Editing a nanobody against a ribosomal protein acetyltransferase

The surface this nanobody covers is a stretch of beta sheet bordered by loops and helices, where aromatic and aliphatic side chains lie among charged ones. It belongs to our target, the [ribosomal protein bS18]-alanine N-acetyltransferase from Halanaerobiaceae.

Target sequence: MYIEIVSMKETHLDDVLRIEEDSFPDPWSLRSFCREIKENPYAHYFVALNSSKVIGYIGGWVIIDELHITNLAVDPLYRRKGIARKLLNRLVVRAKQEGSLRVTLEVRVSNSSAIALYKKYGFIPVGCRPKYYTNDHEDALIMWKEIIDEGE

Starting nanobody: QWQLVESGGGLVQAGGSLRLSCTASGFTFSLYNMAWYRQTAGNEREWVAFITFTGNPLYAKSVKGRFTISRDNAKNTVYLQMNSLKPEDTAVYYCATVTPRSLFRGIPPYWGQGTPVTVSS

Predicted starting complex, target first:
């Protein structure tokens, strides 16, 4: 399996939307992704390619000295193969180059596999937002990581 | 109960300024990202400004350089300083709690009741 990580472009969006719709109960639209990659100067989005097919993606906003991760998804057929970690590494390297000192994200408390991945990547929980997700009133866990050289 | 209460709206001449406030209660305000949205009649609410729970701001293109969002965690309050107002800024302004993923969808978990702003030409 040959995995390449590149900047997200419009030509990737059909595959991205397929994964998004399969991964989230509240998926972004094509318009939302287009706005992020074309119009948001704070946004940084990457795709993972297996021989030109999109199999995962990540995105986030660099706001002053913080990276805020907005999206991370991997095609179900390609999970548990280190692709999410590779995507995280690429985005964090870009954010560090842009001046970020720390990374934050929000995750459903029921998403134990994502929480385990984030903990292995060095995130720690720092707070909880009760009943935050409107579709099912699930709690959001807030996670935080300092960006340091040994995690590159 | 969770509340967000906006204030500070009113009538102002083009080129003028207004400062909006949004006071929160019923939740741990310092842990929440906050945003301002605005809505004109018959249209969807649009995002205006965003501030992270750590105080870092972000702005919609249409207001960048004219509006400033800030927060005071001791007062559970988020502010929107609106300068160089234009007639197209006329709207009802709402504050909300948001996530980065939900910001542009206009469907945040908690909304205030809104404060109207009218900019006359």
């Amino acid at each position: 399996m040959y995995i390449e990580i590149v900047s997200m472009k419009e030509t990737h969006l059909d595959d991205v939307l397929r994964i998004e719709e399969d991964s989230f109960p509240d998926p972004w639209s094509l318009r939302s992704f287009c706005r992020e990659i074309k119009e948001n100067p704070y946004a940084h989005y990457f795709v993972a390619l297996n021989s030109s097919k999109v199999i995962g993606y990540i995105g986030g906003w660099v706001i002053i000295d913080e990276l805020h991760i907005t999206n991370l998804a991997v095609d179900p057929l390609y999970r548990r193969k280190g692709i999410a970690r590779k995507l995280l590494n690429r985005l964090v390297v870009r954010a560090k180059q842009e001046g970020s000192l720390r990374v934050t994200l929000e995750v459903r408390v029921s998403n134990s596999s994502a929480i385990a991945l984030y903990k292995k990547y060095g995130f720690i929980p720092v707070g909880c937002r009760p009943k935050y997700y409107t579709n099912d009133h699930e709690d959001a866990l807030i996670m935080w990581k300092e960006i340091i050289d040994e995690g590159e | 109960q969770w509340q967000l209460v906006e204030s500070g709206g009113g009538l102002v001449q083009a080129g003028g300024s207004l400062r909006l406030s949004c006071t929160a209660s019923g939740f741990t305000f310092s842990l929440y990202n906050m945003a301002w949205y605005r809505q004109t009649a018959g249209n969807e609410r649009e995002w205006v400004a965003f501030i992270t729970f750590t105080g870092n701001p972000l702005y919609a293109k249409s207001v960048k350089g004219r509006f400033t969002i800030s927060r005071d965690n001791a007062k559970n309050t988020v502010y929107l300083q609106m300068n160089s107002l234009k007639p197209e800024d006329t709207a009802v302004y709402y504050c909300a709690t948001v996530t980065p993923r939900s910001l542009f969808r206009g469907i945040p978990p908690y909304w205030g009741q809104g404060t109207p702003v009218t900019v006359s030409s």

Numbering runs sequentially along each chain, without an antibody scheme. However plausible, the structures and binding effects here are computed, not measured. Each mutant is compared with the working design, the best so far.

1. Gain, loss or no change from N56G, in CDR2? A predicted loss. The asparagine hydrogen-bonds to the target's D65 and I63 backbone while resting against I64. Glycine only grazes target I63 and I64, so the missing bonds probably explain the cost.

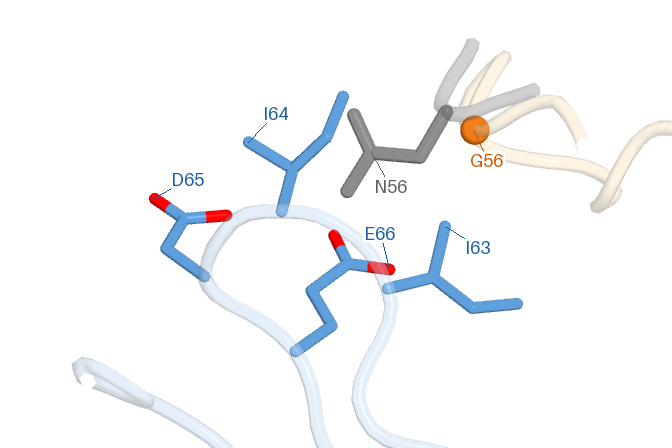
N56G near target I63, I64, D65 and E66, with the old side chain gray, the new residue orange and the target's residues blue. Dashes in these pictures mark polar contacts in a single prediction; the text goes by what most predictions agree on, which may be fewer bonds.

2. Is predicted binding better after F53I, also in CDR2, or not? Not. It's worse. Both side chains meet target W144, though a flat ring may suit tryptophan better. Other contacts also go, including binder N56's bond to the target backbone and binder R101's salt bridge with target E20.

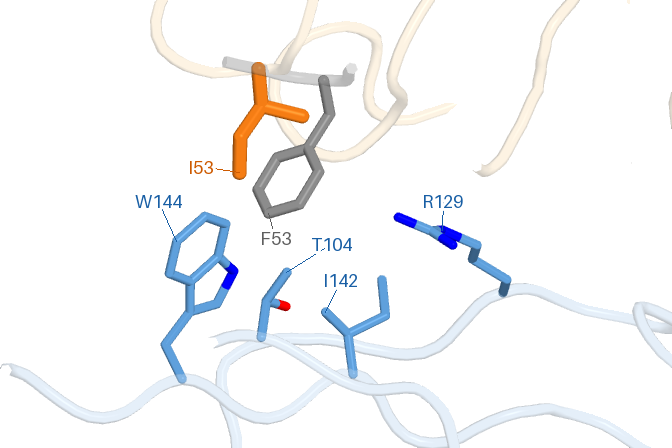
F53I beside target T104, R129, I142 and W144.

3. Where does the CDR2 edit L58T belong: stronger binder, weaker binder or no change? No real change is predicted, so leucine stays. Threonine keeps the contact with target Y42 and trades W61 for I63, apparently an even exchange.

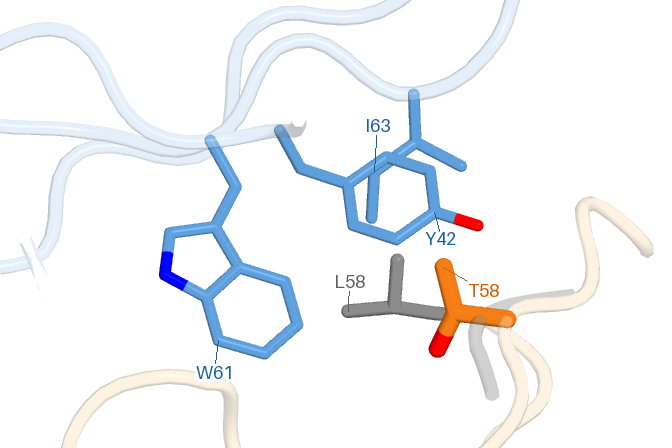
L58T with target Y42, W61 and I63.

4. True or false: T99L, in CDR3, would outperform the working design? False, it is predicted to underperform. Threonine lies against target Y132. Leucine may be too large here, but the mutant cannot be placed reliably, so that remains a guess.

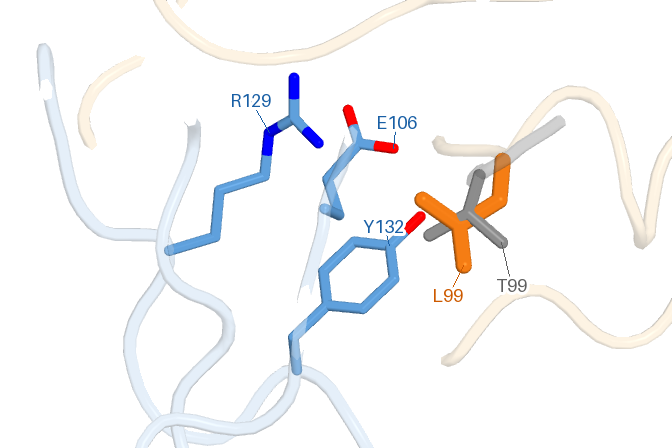
T99L near target E106, R129 and Y132.

5. Does the CDR2 mutant T52H bind more tightly than the working design? No, predicted binding is far weaker. Threonine nestles against target I63 and H68, where an imidazole ring might not fit. The mutant's modelled position is too uncertain to confirm this.

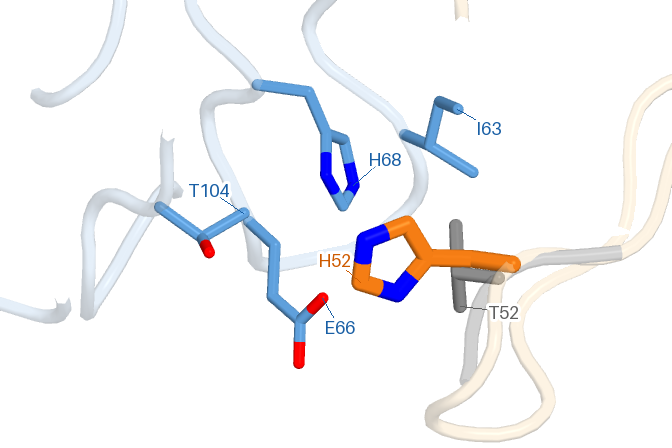
T52H among target I63, E66, H68 and T104.

6. Does V98L, in CDR3, bring a gain, a loss or no change? A computed loss. Valine skims target Y132, while leucine finds no lasting partner. Binder R101 also loses its links to target E20 and the D26 backbone, suggesting that the larger residue disturbs the loop.

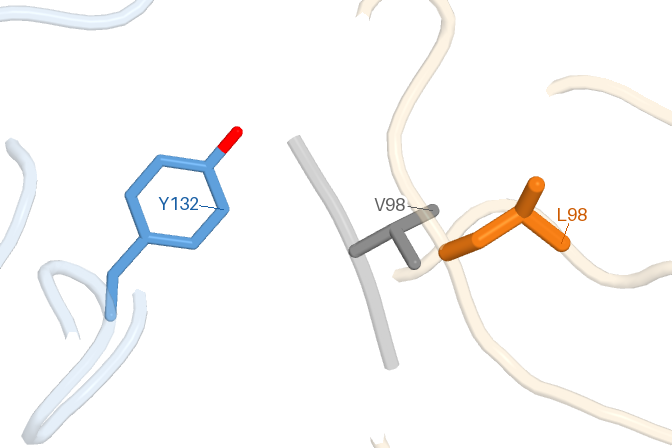
V98L with target Y132.

7. Is binding better after Y32I, in CDR1? Not better; the prediction is about the same, and tyrosine stays. The ring touches target R129 and Y132, whereas isoleucine reaches only R129. This position's contact with Y132 therefore seems dispensable.

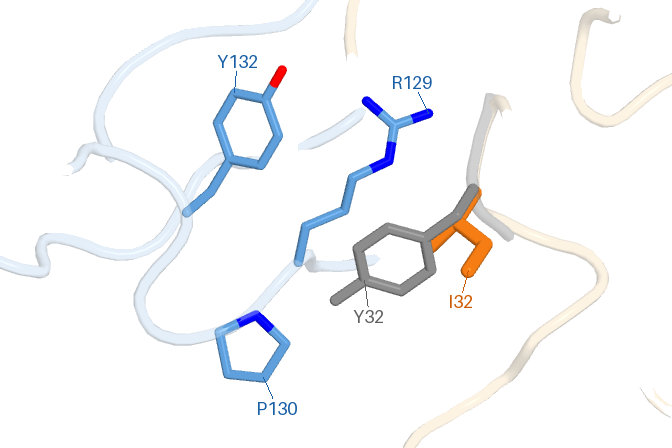
Y32I beside target R129, P130 and Y132.

8. Stronger, weaker or unchanged: how would you sort R105I, in CDR3? Essentially unchanged, by prediction, so the edit is left behind. Arginine leans on target W28, and isoleucine merely brushes W28, S32 and R35. Little seems to depend on this arginine's charge.

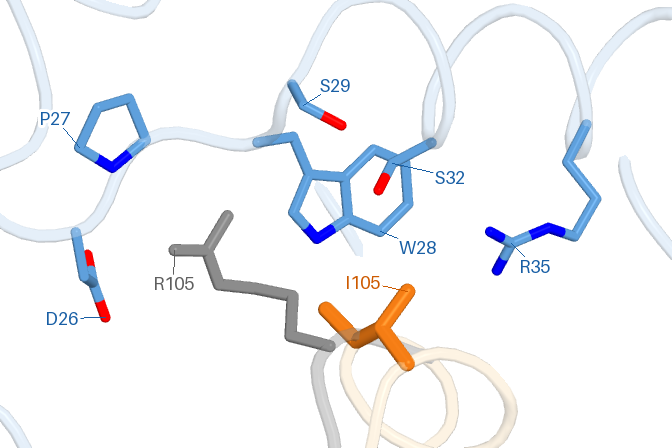
R105I near target W28, S32 and R35.

9. The CDR1 mutant L31E would beat the working design: true or false? False, it is expected to do worse. Leucine touches target I142, and its backbone hydrogen-bonds to target R129. A carboxylate plausibly suits that greasy contact poorly, although the mutant has no trustworthy modelled arrangement.

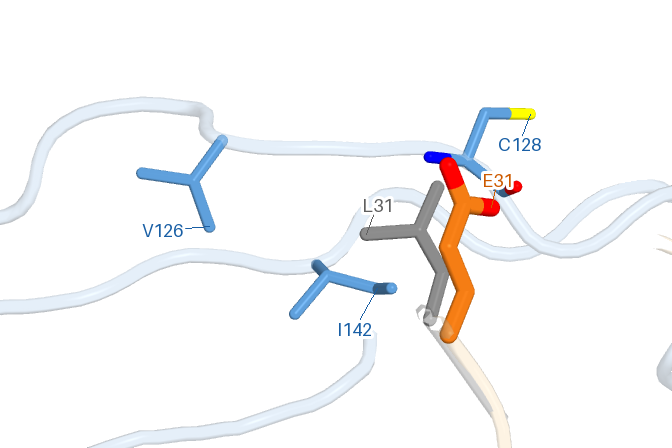
L31E with target V126, C128 and I142.

10. Does T99Y, in CDR3, tighten the hold on the target? No, computed binding is weaker. As with leucine, no dependable placement shows what becomes of threonine's contact with target Y132. Both replacements are larger, which hints at limited room.

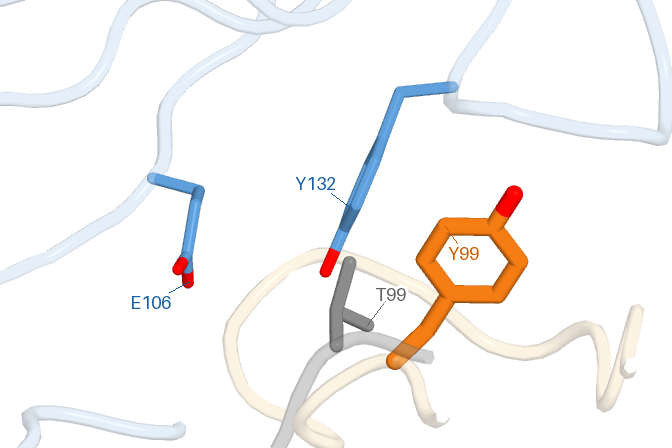
T99Y beside target E106 and Y132.

11. Gain, loss or no change from P108A, in CDR3? A predicted gain, and the edit joins the working design. Proline has no consistent partner, and alanine only grazes target T134. However, binder I107 now meets T134, and binder framework residue W2 meets target P130. Releasing proline's backbone constraint may let these residues settle.

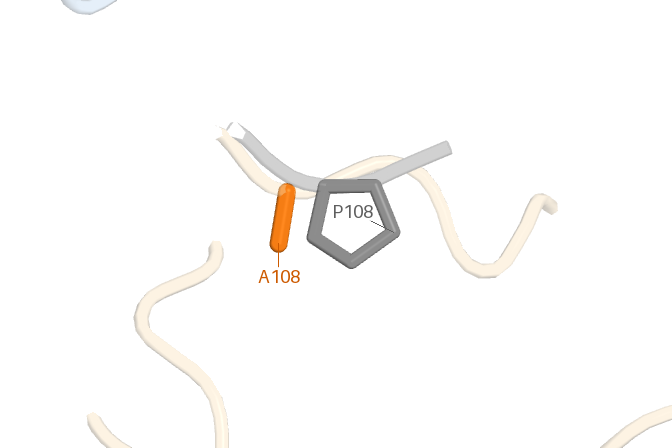
P108A, with no target residue near enough to draw.

12. Is predicted binding better after T52N, in CDR2, or not? It's worse. In the updated working design, threonine hydrogen-bonds to target E66 and touches H68. Asparagine keeps the bond but gives up H68, and binder N56 loses its bond to target D65. Contacts gained elsewhere apparently do not compensate.

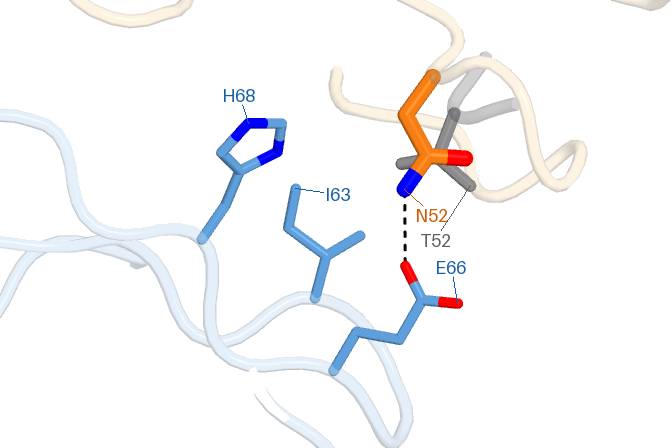
T52N among target I63, E66 and H68.

13. Which bin takes the CDR3 edit P100V: stronger, weaker or no change? Stronger, as modelled, and it is carried forward with P108A. Valine retains proline's contacts with target W61 and H68 and adds T70. Its branched, nonpolar side chain probably covers this patch of sheet more fully.

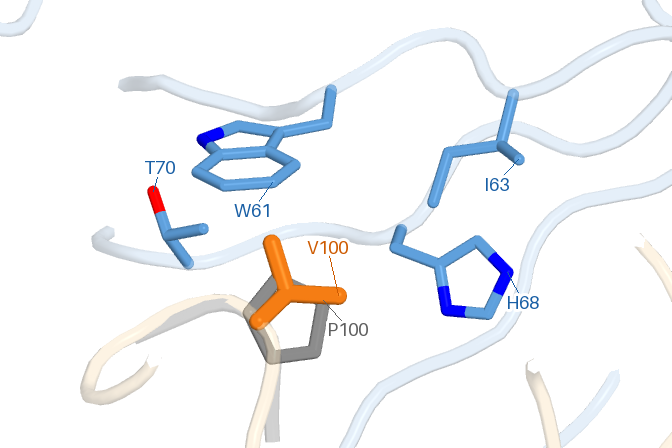
P100V with target W61, I63, H68 and T70.

14. True or false: V100Q would outperform the new working design? False, it is predicted to fall short. Glutamine still meets target W61 and H68, even hydrogen-bonding to H68, but loses T70. The new bond may not repay the lost packing and the cost of stripping water from an amide.

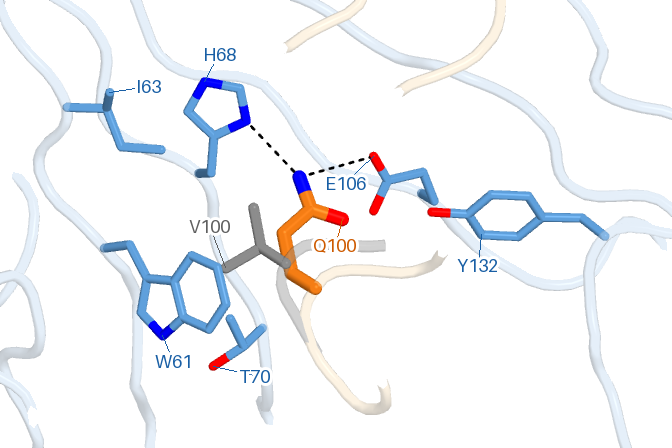
V100Q near target W61, H68 and T70.

15. Does the CDR3 mutant S102D bind more tightly? Yes, it is predicted to, and the working design takes the edit. Neither serine nor aspartate keeps in touch with the target. Binder F53 gains a contact with target I142, but the contacts offer no direct explanation.

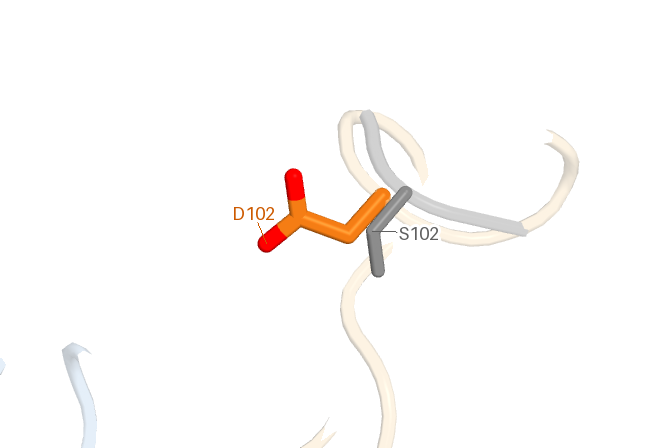
S102D, with no target residue within drawing range.

16. What comes of N56D, in CDR2: gain, loss or no change? A large predicted loss. Aspartate stays against target I64 but forfeits the hydrogen bonds to D65 and the I63 backbone. It lacks asparagine's donor group and sets a negative charge beside target D65 and E66, so repulsion probably adds to the damage.

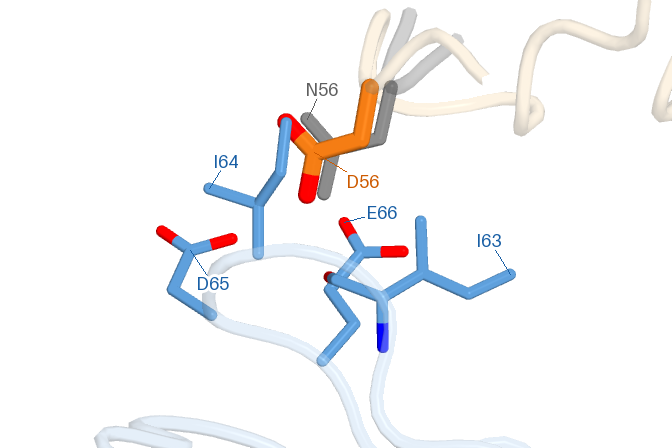
N56D beside target I63, I64, D65 and E66.

17. Is binding better after T52H, now made in the current working design? No, it is predicted to be far worse. Histidine touches and hydrogen-bonds to target H68 but loses threonine's contact with I63. Binder L31, T99 and R101 each lose a contact, and binder D102 comes near the like charge of target D26. The bulky ring may be shifting the whole interface.

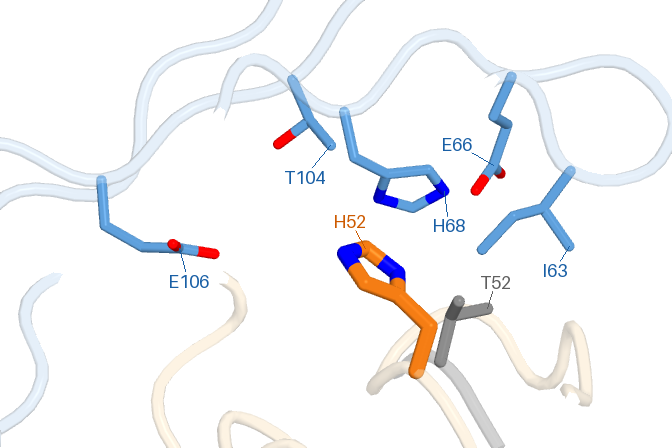
T52H with target I63, E66, H68, T104 and E106.

The best design overall is P100V/S102D/P108A. It is predicted to bind far better than the starting nanobody, and its interface is modelled with confidence.

Final sequence: QWQLVESGGGLVQAGGSLRLSCTASGFTFSLYNMAWYRQTAGNEREWVAFITFTGNPLYAKSVKGRFTISRDNAKNTVYLQMNSLKPEDTAVYYCATVTVRDLFRGIAPYWGQGTPVTVSS

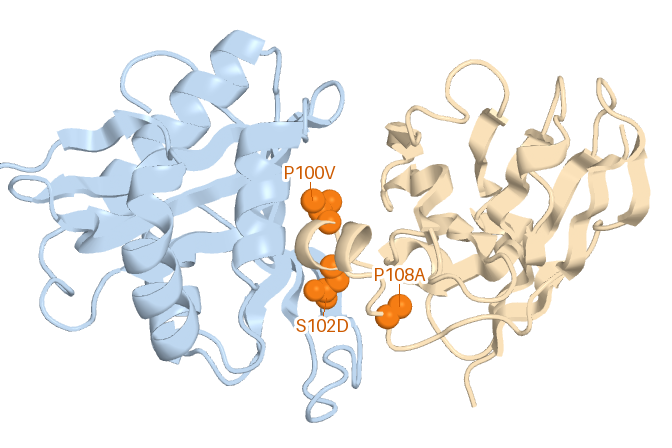
The whole final complex, target pale blue and binder pale orange, with the P100V/S102D/P108A side chains as orange spheres.

So what does this target want from a binder? In CDR2, the predictions favor a compact threonine at 52 against target I63 and H68, phenylalanine over isoleucine at 53 beside target W144, and a neutral hydrogen-bond donor, asparagine, at 56 near target D65. In CDR1, they favor leucine over glutamate at 31, beside target I142.

In CDR3, they favor valine at 98, a small threonine at 99 by target Y132, and a nonpolar valine at 100 over target W61, H68 and T70. Binder D102 and A108 appear to help indirectly. Binder R101 forms a salt bridge with target E20, while binder L103 and F104 cover target W61, though no edit tests these residues.

Binder positions 32, 58 and 105 tolerate the replacements tried. The predictions argue against larger residues at 52, 98 or 99, glutamine at 100 and glycine at 56, and most strongly against histidine at 52 or a negative charge at 56.